The target is nuclear transport factor 2 from Tunicata.

Target sequence: MNPQCELIATNFAQVYYSAFQGDRSKLKDLYCEASQMTFEGKSYQGTADIMKKLQELPFKKVMHSITSFDCQPILGVDGGEAVTLVIMGQLKTDDDPPHSFVQNFLLRKAGDAYVIGNEMFRMVLHHS

Starting minibinder sequence: SNASKSRLGFQATSLNNAVKGFGDPDEPERIERIVAALESLISRIQNDPSLTPEEIYDEIKALYDEYPDAILPEVLQNFRDALEQAR

Every structure and every effect on binding described here comes from computation, not measurement.

What happens when A3G removes a methyl group near the start of the binder's first helix? Predicted affinity falls. Ala3 rests against the target's Pro3 and Glu6, whereas the glycine variant has no reliably modelled binding position. Losing that small nonpolar contact may matter, as may glycine's tendency to loosen a helix.

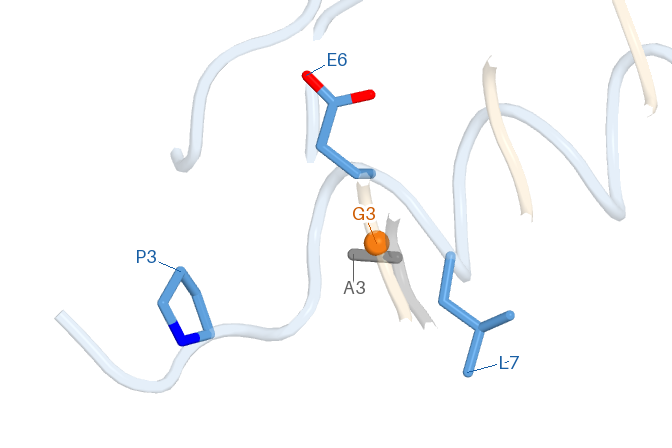
A3G near the target's Pro3, Glu6 and Leu7, with the old side chain in gray, the new one in orange and target residues in blue. Only one of the repeated predictions is pictured each time, with dashes for its possible hydrogen bonds; the text counts only contacts that most of the models share.

Can lysine stand in for arginine in R7K, on the same helix? The mutation is predicted to be harmful. Binder Arg7 forms a salt bridge with the target's Glu6, and both lies against target Phe69 and hydrogen-bonds to its backbone. With lysine, the binder's placement becomes uncertain. The charge is preserved, so arginine's reach and flat, hydrogen-bonding tip probably count too.

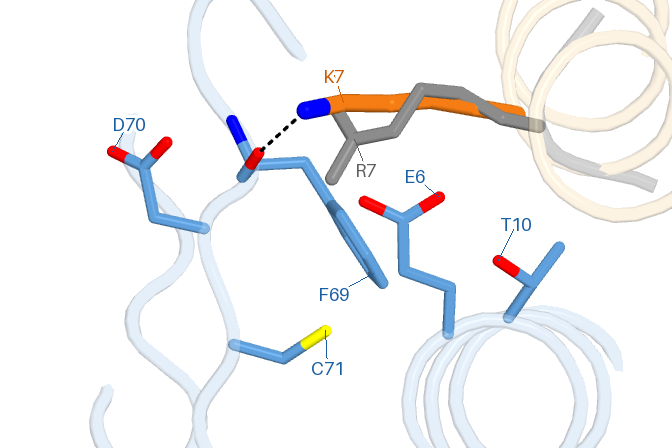
R7K beside the target's Glu6, Thr10 and Phe69.

How does F22M, farther along the first helix, affect the design? Predicted affinity decreases. The binder's Phe22 sits among the target's Ser65, Gln90, Leu91, Lys92 and Pro98, and no convincing complex emerges with methionine. A flexible chain may cover this patch less well than a broad, rigid ring.

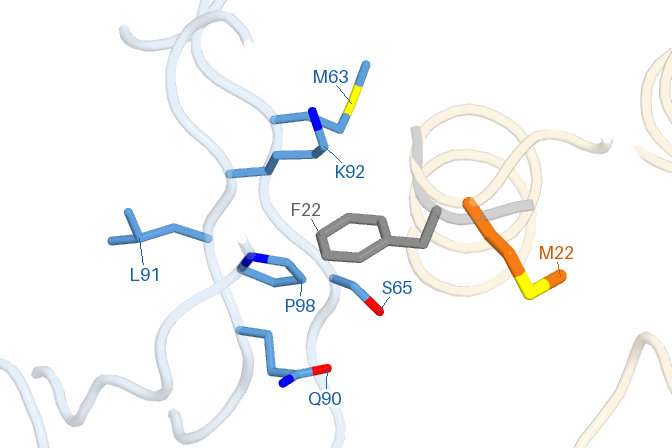
F22M laid onto the earlier pose, with target residues including Ser65, Gln90, Lys92 and Pro98.

What does an added hydroxyl do in F10Y? It lowers predicted affinity. Phe10, in the binder's first helix, contacts the target's Thr10, Ala13, Gln14, Ile66 and Phe69, but the tyrosine variant cannot be placed with confidence. This largely nonpolar site may offer the hydroxyl neither room nor a partner.

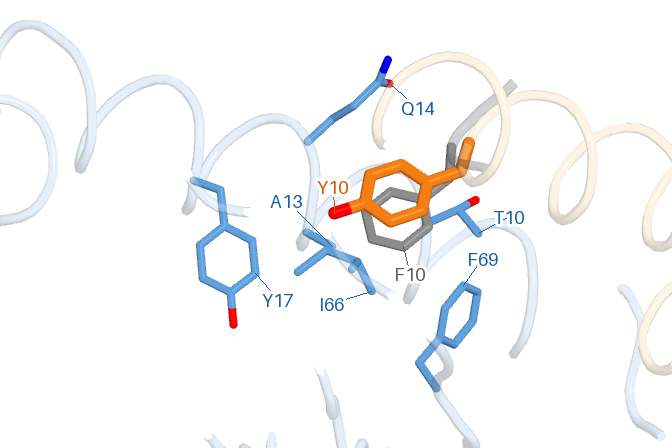
F10Y among the target's Thr10, Ala13, Gln14, Tyr17, Ile66 and Phe69.

What if S14L puts a nonpolar side chain in the middle of the first helix? Predicted affinity rises. Binder Ser14 touches the target's Ile66 and hydrogen-bonds to its backbone, while leucine lies against both Ile66 and Tyr17 of the target.

The binder also shifts. Its Gln11 takes up a hydrogen bond to the Ile66 backbone, its Ser6 settles against target Thr10, and its Phe10 exchanges target Thr10 for Tyr17. Binder Asn17 leaves target Met63, and binder Phe22 leaves target Ser65. Burying more nonpolar surface plausibly helps, though the shift may contribute. S14L is carried forward in the best design so far.

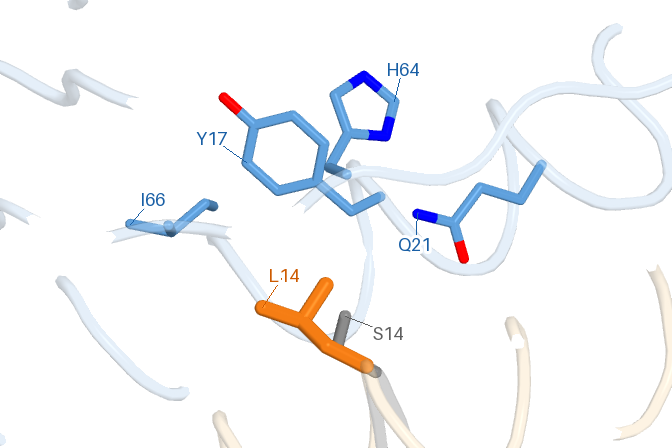
S14L with the old binder laid onto the new pose, near the target's Tyr17, Gln21, His64 and Ile66.

With Leu14 in place, how does F10Q fare? Predicted affinity falls sharply. Binder Phe10 now meets the target's Ala13, Gln14, Tyr17, Ile66 and Phe69, and glutamine leaves the complex without a dependable arrangement. A polar amide is probably costly to bury among these neighbours.

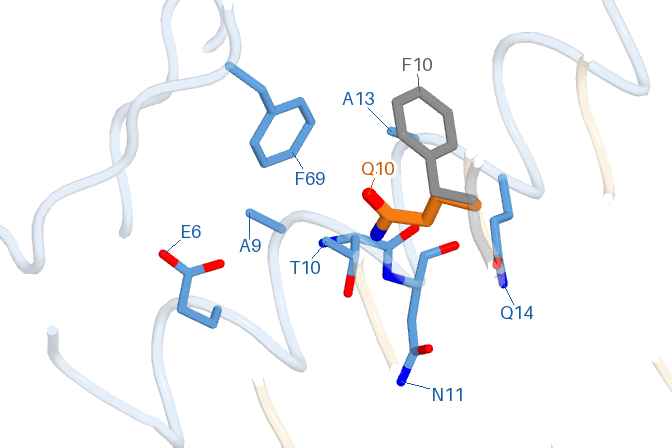
F10Q laid onto the earlier pose, with target residues including Thr10, Ala13, Gln14 and Phe69.

Does S4T, early in the first helix, make a difference? It is predicted to be harmless, with no clear benefit. Neither serine nor threonine keeps a steady contact with the target, which likely explains the indifference, although binder Leu14 loses touch with target Tyr17. The best design so far retains Ser4.

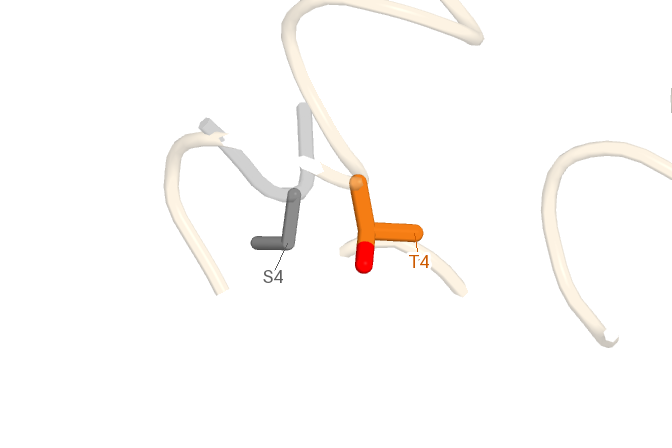
S4T, with no target residue close enough to be drawn.

What about the same exchange two residues along, S6T? Here predicted affinity decreases. Binder Ser6 both touches and hydrogen-bonds to the target's Thr10. Threonine touches target Leu7 and Thr10 but lacks the hydrogen bond, perhaps because its branch turns the hydroxyl away. Binder Leu14 also loses target Tyr17, but that happens harmlessly in S4T, making the missing bond the likelier cause.

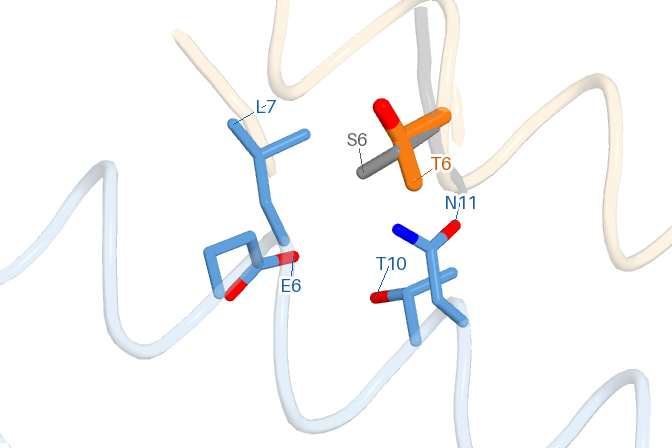
S6T beside the target's Glu6, Leu7, Thr10 and Asn11.

How does F10Y behave now that the binder carries Leu14? It is predicted to be very harmful. Phenylalanine fits against the target's Ala13, Gln14, Tyr17, Ile66 and Phe69, while tyrosine again gives no trustworthy complex. Even after the shift, the site appears to resist a longer, more polar ring.

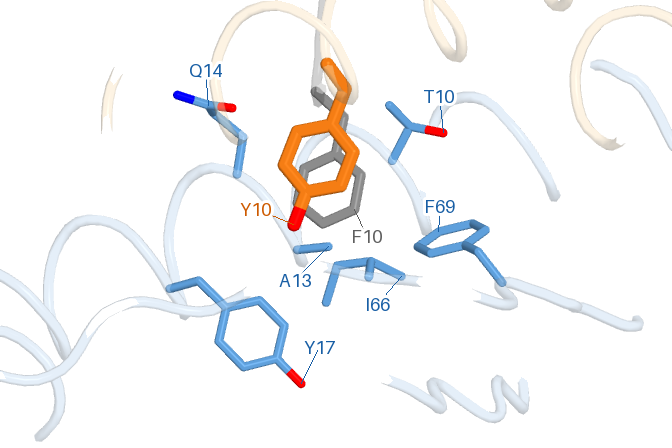
F10Y in the Leu14 binder, with target residues including Ala13, Tyr17, Ile66 and Phe69.

What follows when N17P places proline in the first helix? Predicted affinity drops steeply. Binder Asn17 hydrogen-bonds to the target's Ser18 and Gln21, and with proline it is unclear where the binder sits. Proline's side chain cannot make those bonds, and it may also kink the helix that carries most of the interface.

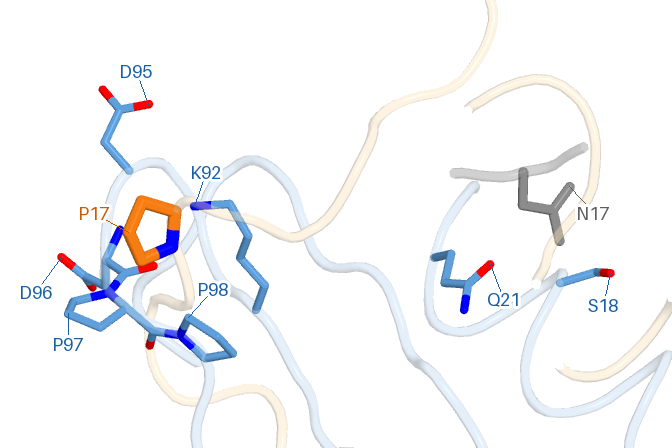
N17P laid onto the earlier pose, with target residues including Ser18 and Gln21.

What does a methyl group add in G21A, one turn farther along? Predicted affinity increases. The backbone of binder Gly21 hydrogen-bonds to the target's Lys61, whereas alanine only grazes that residue, so the contacts do not explain the gain. Alanine may simply steady the helix. G21A joins S14L in the best design so far.

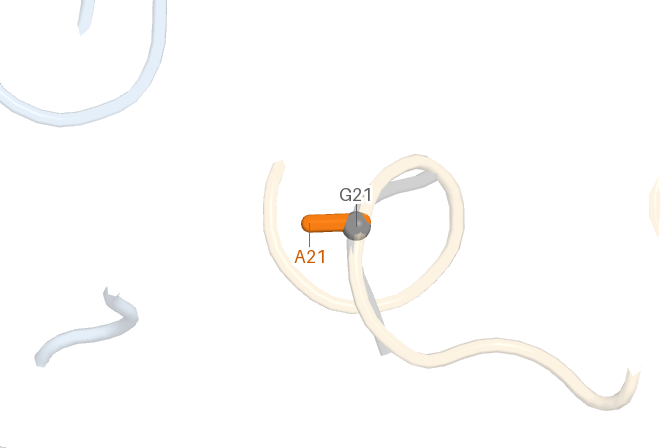
G21A, with no target residue near enough to appear.

How does the first helix respond to the bulkier side chain of A18L? Predicted affinity decreases greatly. Binder Ala18 lies against the target's Met63, and the leucine variant finds no well-defined position on the target. Both side chains are nonpolar, which points to crowding as the likely problem.

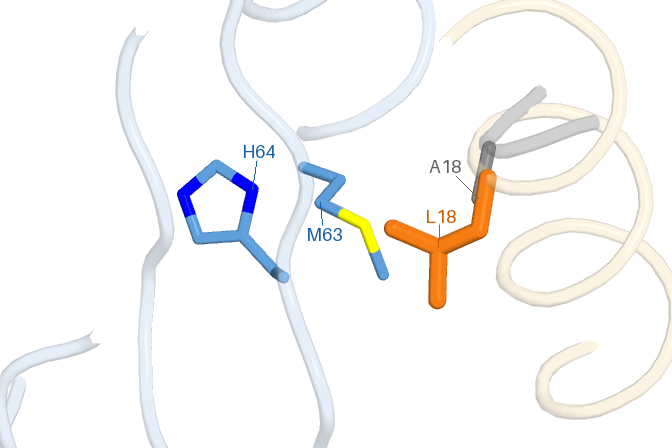
A18L laid onto the earlier pose, beside the target's Met63 and His64.

What happens when L14Q swaps leucine for a polar residue of similar size? The mutation is predicted to be strongly harmful. Binder Leu14 nestles against the target's Tyr17 and Ile66, but glutamine merely brushes target Gln21, His64 and Ile66. Hydrogen bonds from binder Thr13 to target Gln14 and from binder Asn17 to target Ser18 also disappear. Nonpolar packing here may keep the neighbouring turns seated.

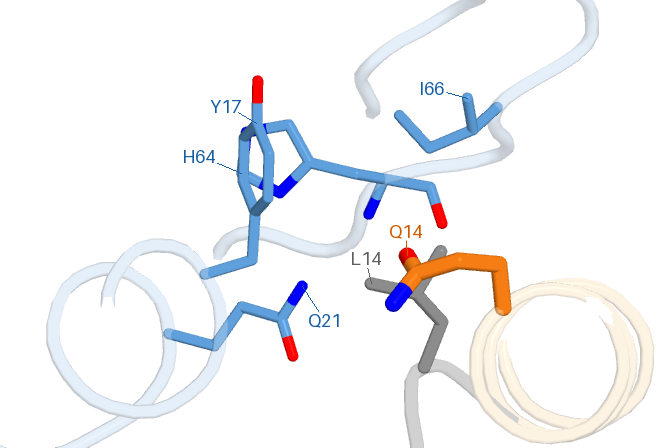
L14Q near the target's Tyr17, Gln21, His64 and Ile66.

And if L14E puts a charge at that position? Predicted affinity falls a long way. In place of leucine's contacts with target Tyr17 and Ile66, there is no reliable bound model. Taking a carboxylate out of water is costly, and the results with serine, glutamine and glutamate together suggest that this patch prefers a hydrocarbon side chain.

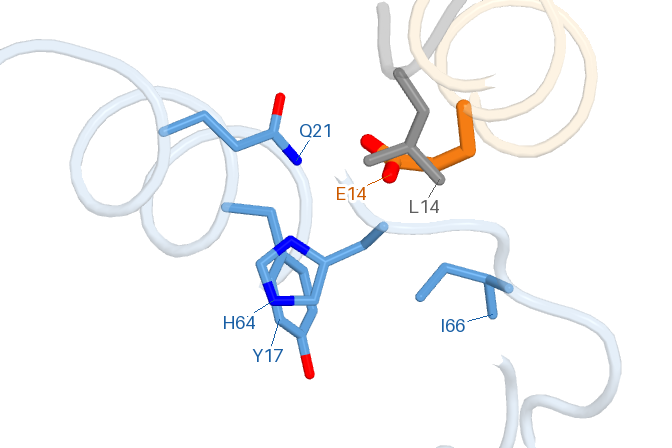
L14E near the target's Tyr17, Gln21, His64 and Ile66.

What is the effect of N78S, over in the binder's fourth helix? There is a large decrease in predicted affinity. Asn78 hydrogen-bonds to the target's Ser65 and leans on its Thr67, while serine makes only glancing contact with target Ser65 and Ile66. The shorter side chain probably cannot reach this strand well enough to support the binder.

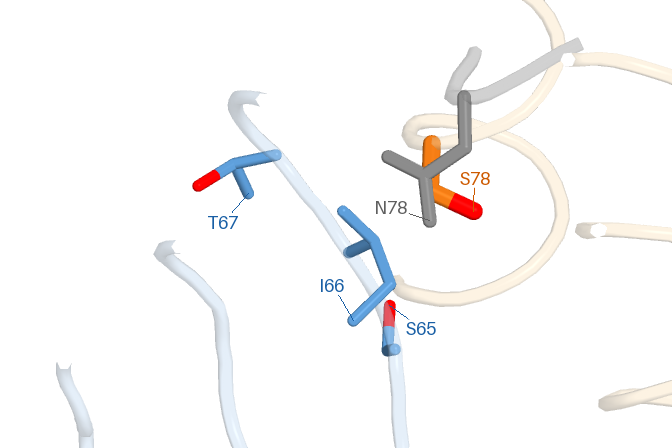
N78S beside the target's Ser65, Ile66 and Thr67.

How does F10L, which trades the aromatic ring for a branched chain, turn out? Predicted affinity rises sharply. Leucine keeps phenylalanine's contacts with the target's Ala13, Gln14 and Phe69 and gives up those with Tyr17 and Ile66. Binder Asn17 now rests against target Ser18 and Gln21, and binder Ala21 against target Gln21. Hydrogen bonds from binder Asn17 to target Gln21 and from binder Asn78 to target Ser65 are lost.

Being smaller than phenylalanine or tyrosine, and nonpolar unlike glutamine, leucine may let the helix sit more snugly. The best design so far becomes F10L/S14L/G21A.

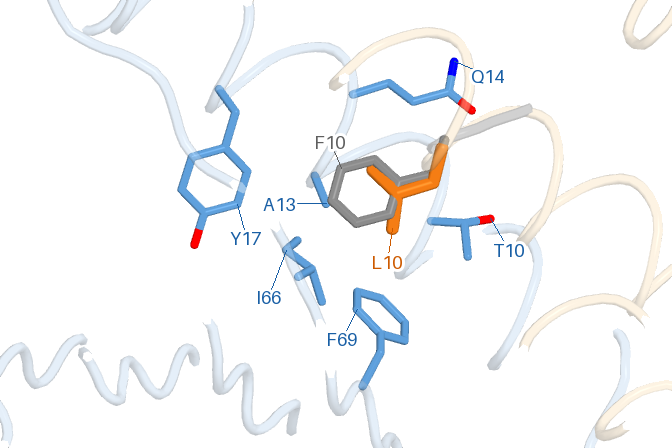
F10L among the target's Thr10, Ala13, Gln14, Tyr17, Ile66 and Phe69.

What does the same substitution do in F22L? Predicted affinity falls steeply. In the current pose, binder Phe22 spreads across the target's Lys61, Val62, Met63, Lys92, Thr93 and Asp94, of which leucine reaches only Met63. Binder Leu10 gains target Ile66, but binder Leu14, Asn17 and Ala21 lose their packing against target Tyr17, Ser18 and Gln21, respectively. As with methionine earlier, the result suggests that a broad ring anchors this end of the helix.

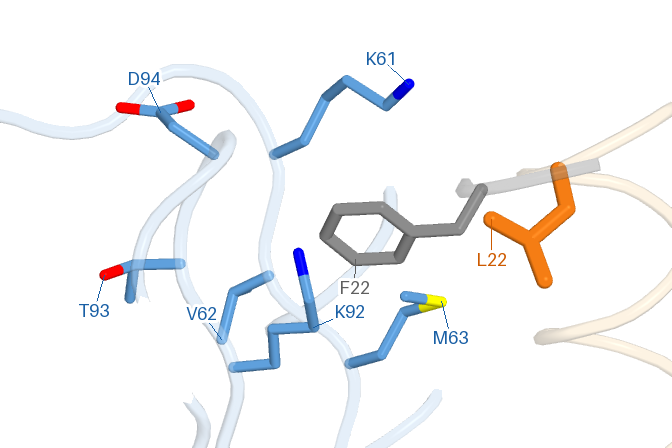
F22L with the target's Lys61, Val62, Met63, Lys92, Thr93 and Asp94.

What comes of introducing an acidic side chain with A21D? It is predicted to be harmful. Binder Ala21 touches the target's Gln21, whereas aspartate makes a backbone hydrogen bond to target Lys61. Binder Asn2 gains contact with target Leu7 and binder Asn78 regains its bond to target Ser65, while binder Asn17 stops packing against target Ser18. Aspartate, like glycine, favors a helix less than alanine does, which may outweigh the added bonds.

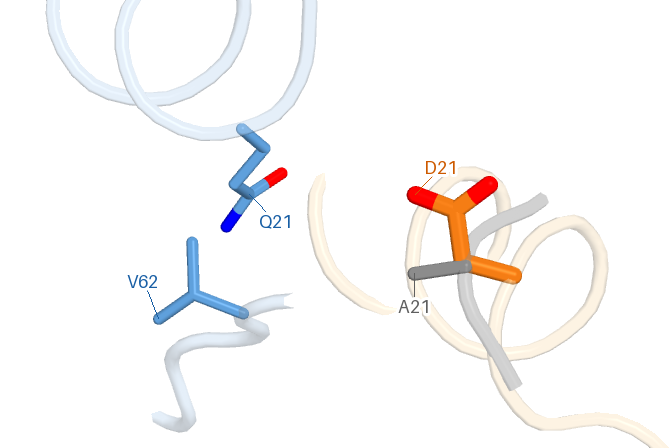
A21D near the target's Gln21 and Val62.

The best design overall carries F10L/S14L/G21A. Its predicted affinity is far above that of the starting design, and its interface is modelled with confidence.

Final sequence: SNASKSRLGLQATLLNNAVKAFGDPDEPERIERIVAALESLISRIQNDPSLTPEEIYDEIKALYDEYPDAILPEVLQNFRDALEQAR

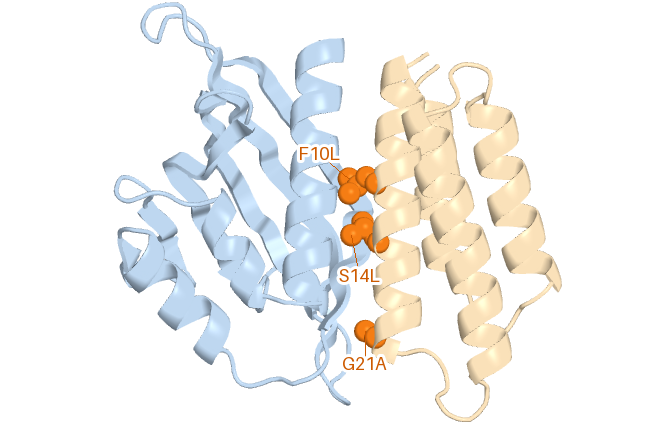
The whole final complex, with the target in pale blue, the binder in pale orange and the side chains of F10L/S14L/G21A as orange spheres.

Against this target, the predictions favor a binder helix with nonpolar side chains sized to each site. Binder position 10 does best with leucine against the target's Ala13, Gln14 and Phe69, and position 14 with leucine against its Tyr17, His64 and Ile66. Position 22 prefers phenylalanine, spanning target Lys61 to Met63 and Lys92 to Asp94. Small, helix-forming alanine suits binder positions 3, 18 and 21.

Around these, the predictions favor keeping the binder's polar contacts: Ser6 with target Thr10, Arg7 with target Glu6 and the Phe69 backbone, and Asn17 with target Ser18. Asparagine is also preferred to serine at binder position 78, though that comparison precedes F10L and Asn78 is not among the final contacts. The changes to avoid in the binder are polar groups at 10 or 14, extra bulk at 18, aspartate at 21, loss of the ring at 22, and glycine or proline along the binding helix. Even swaps as mild as S6T and R7K lower predicted affinity.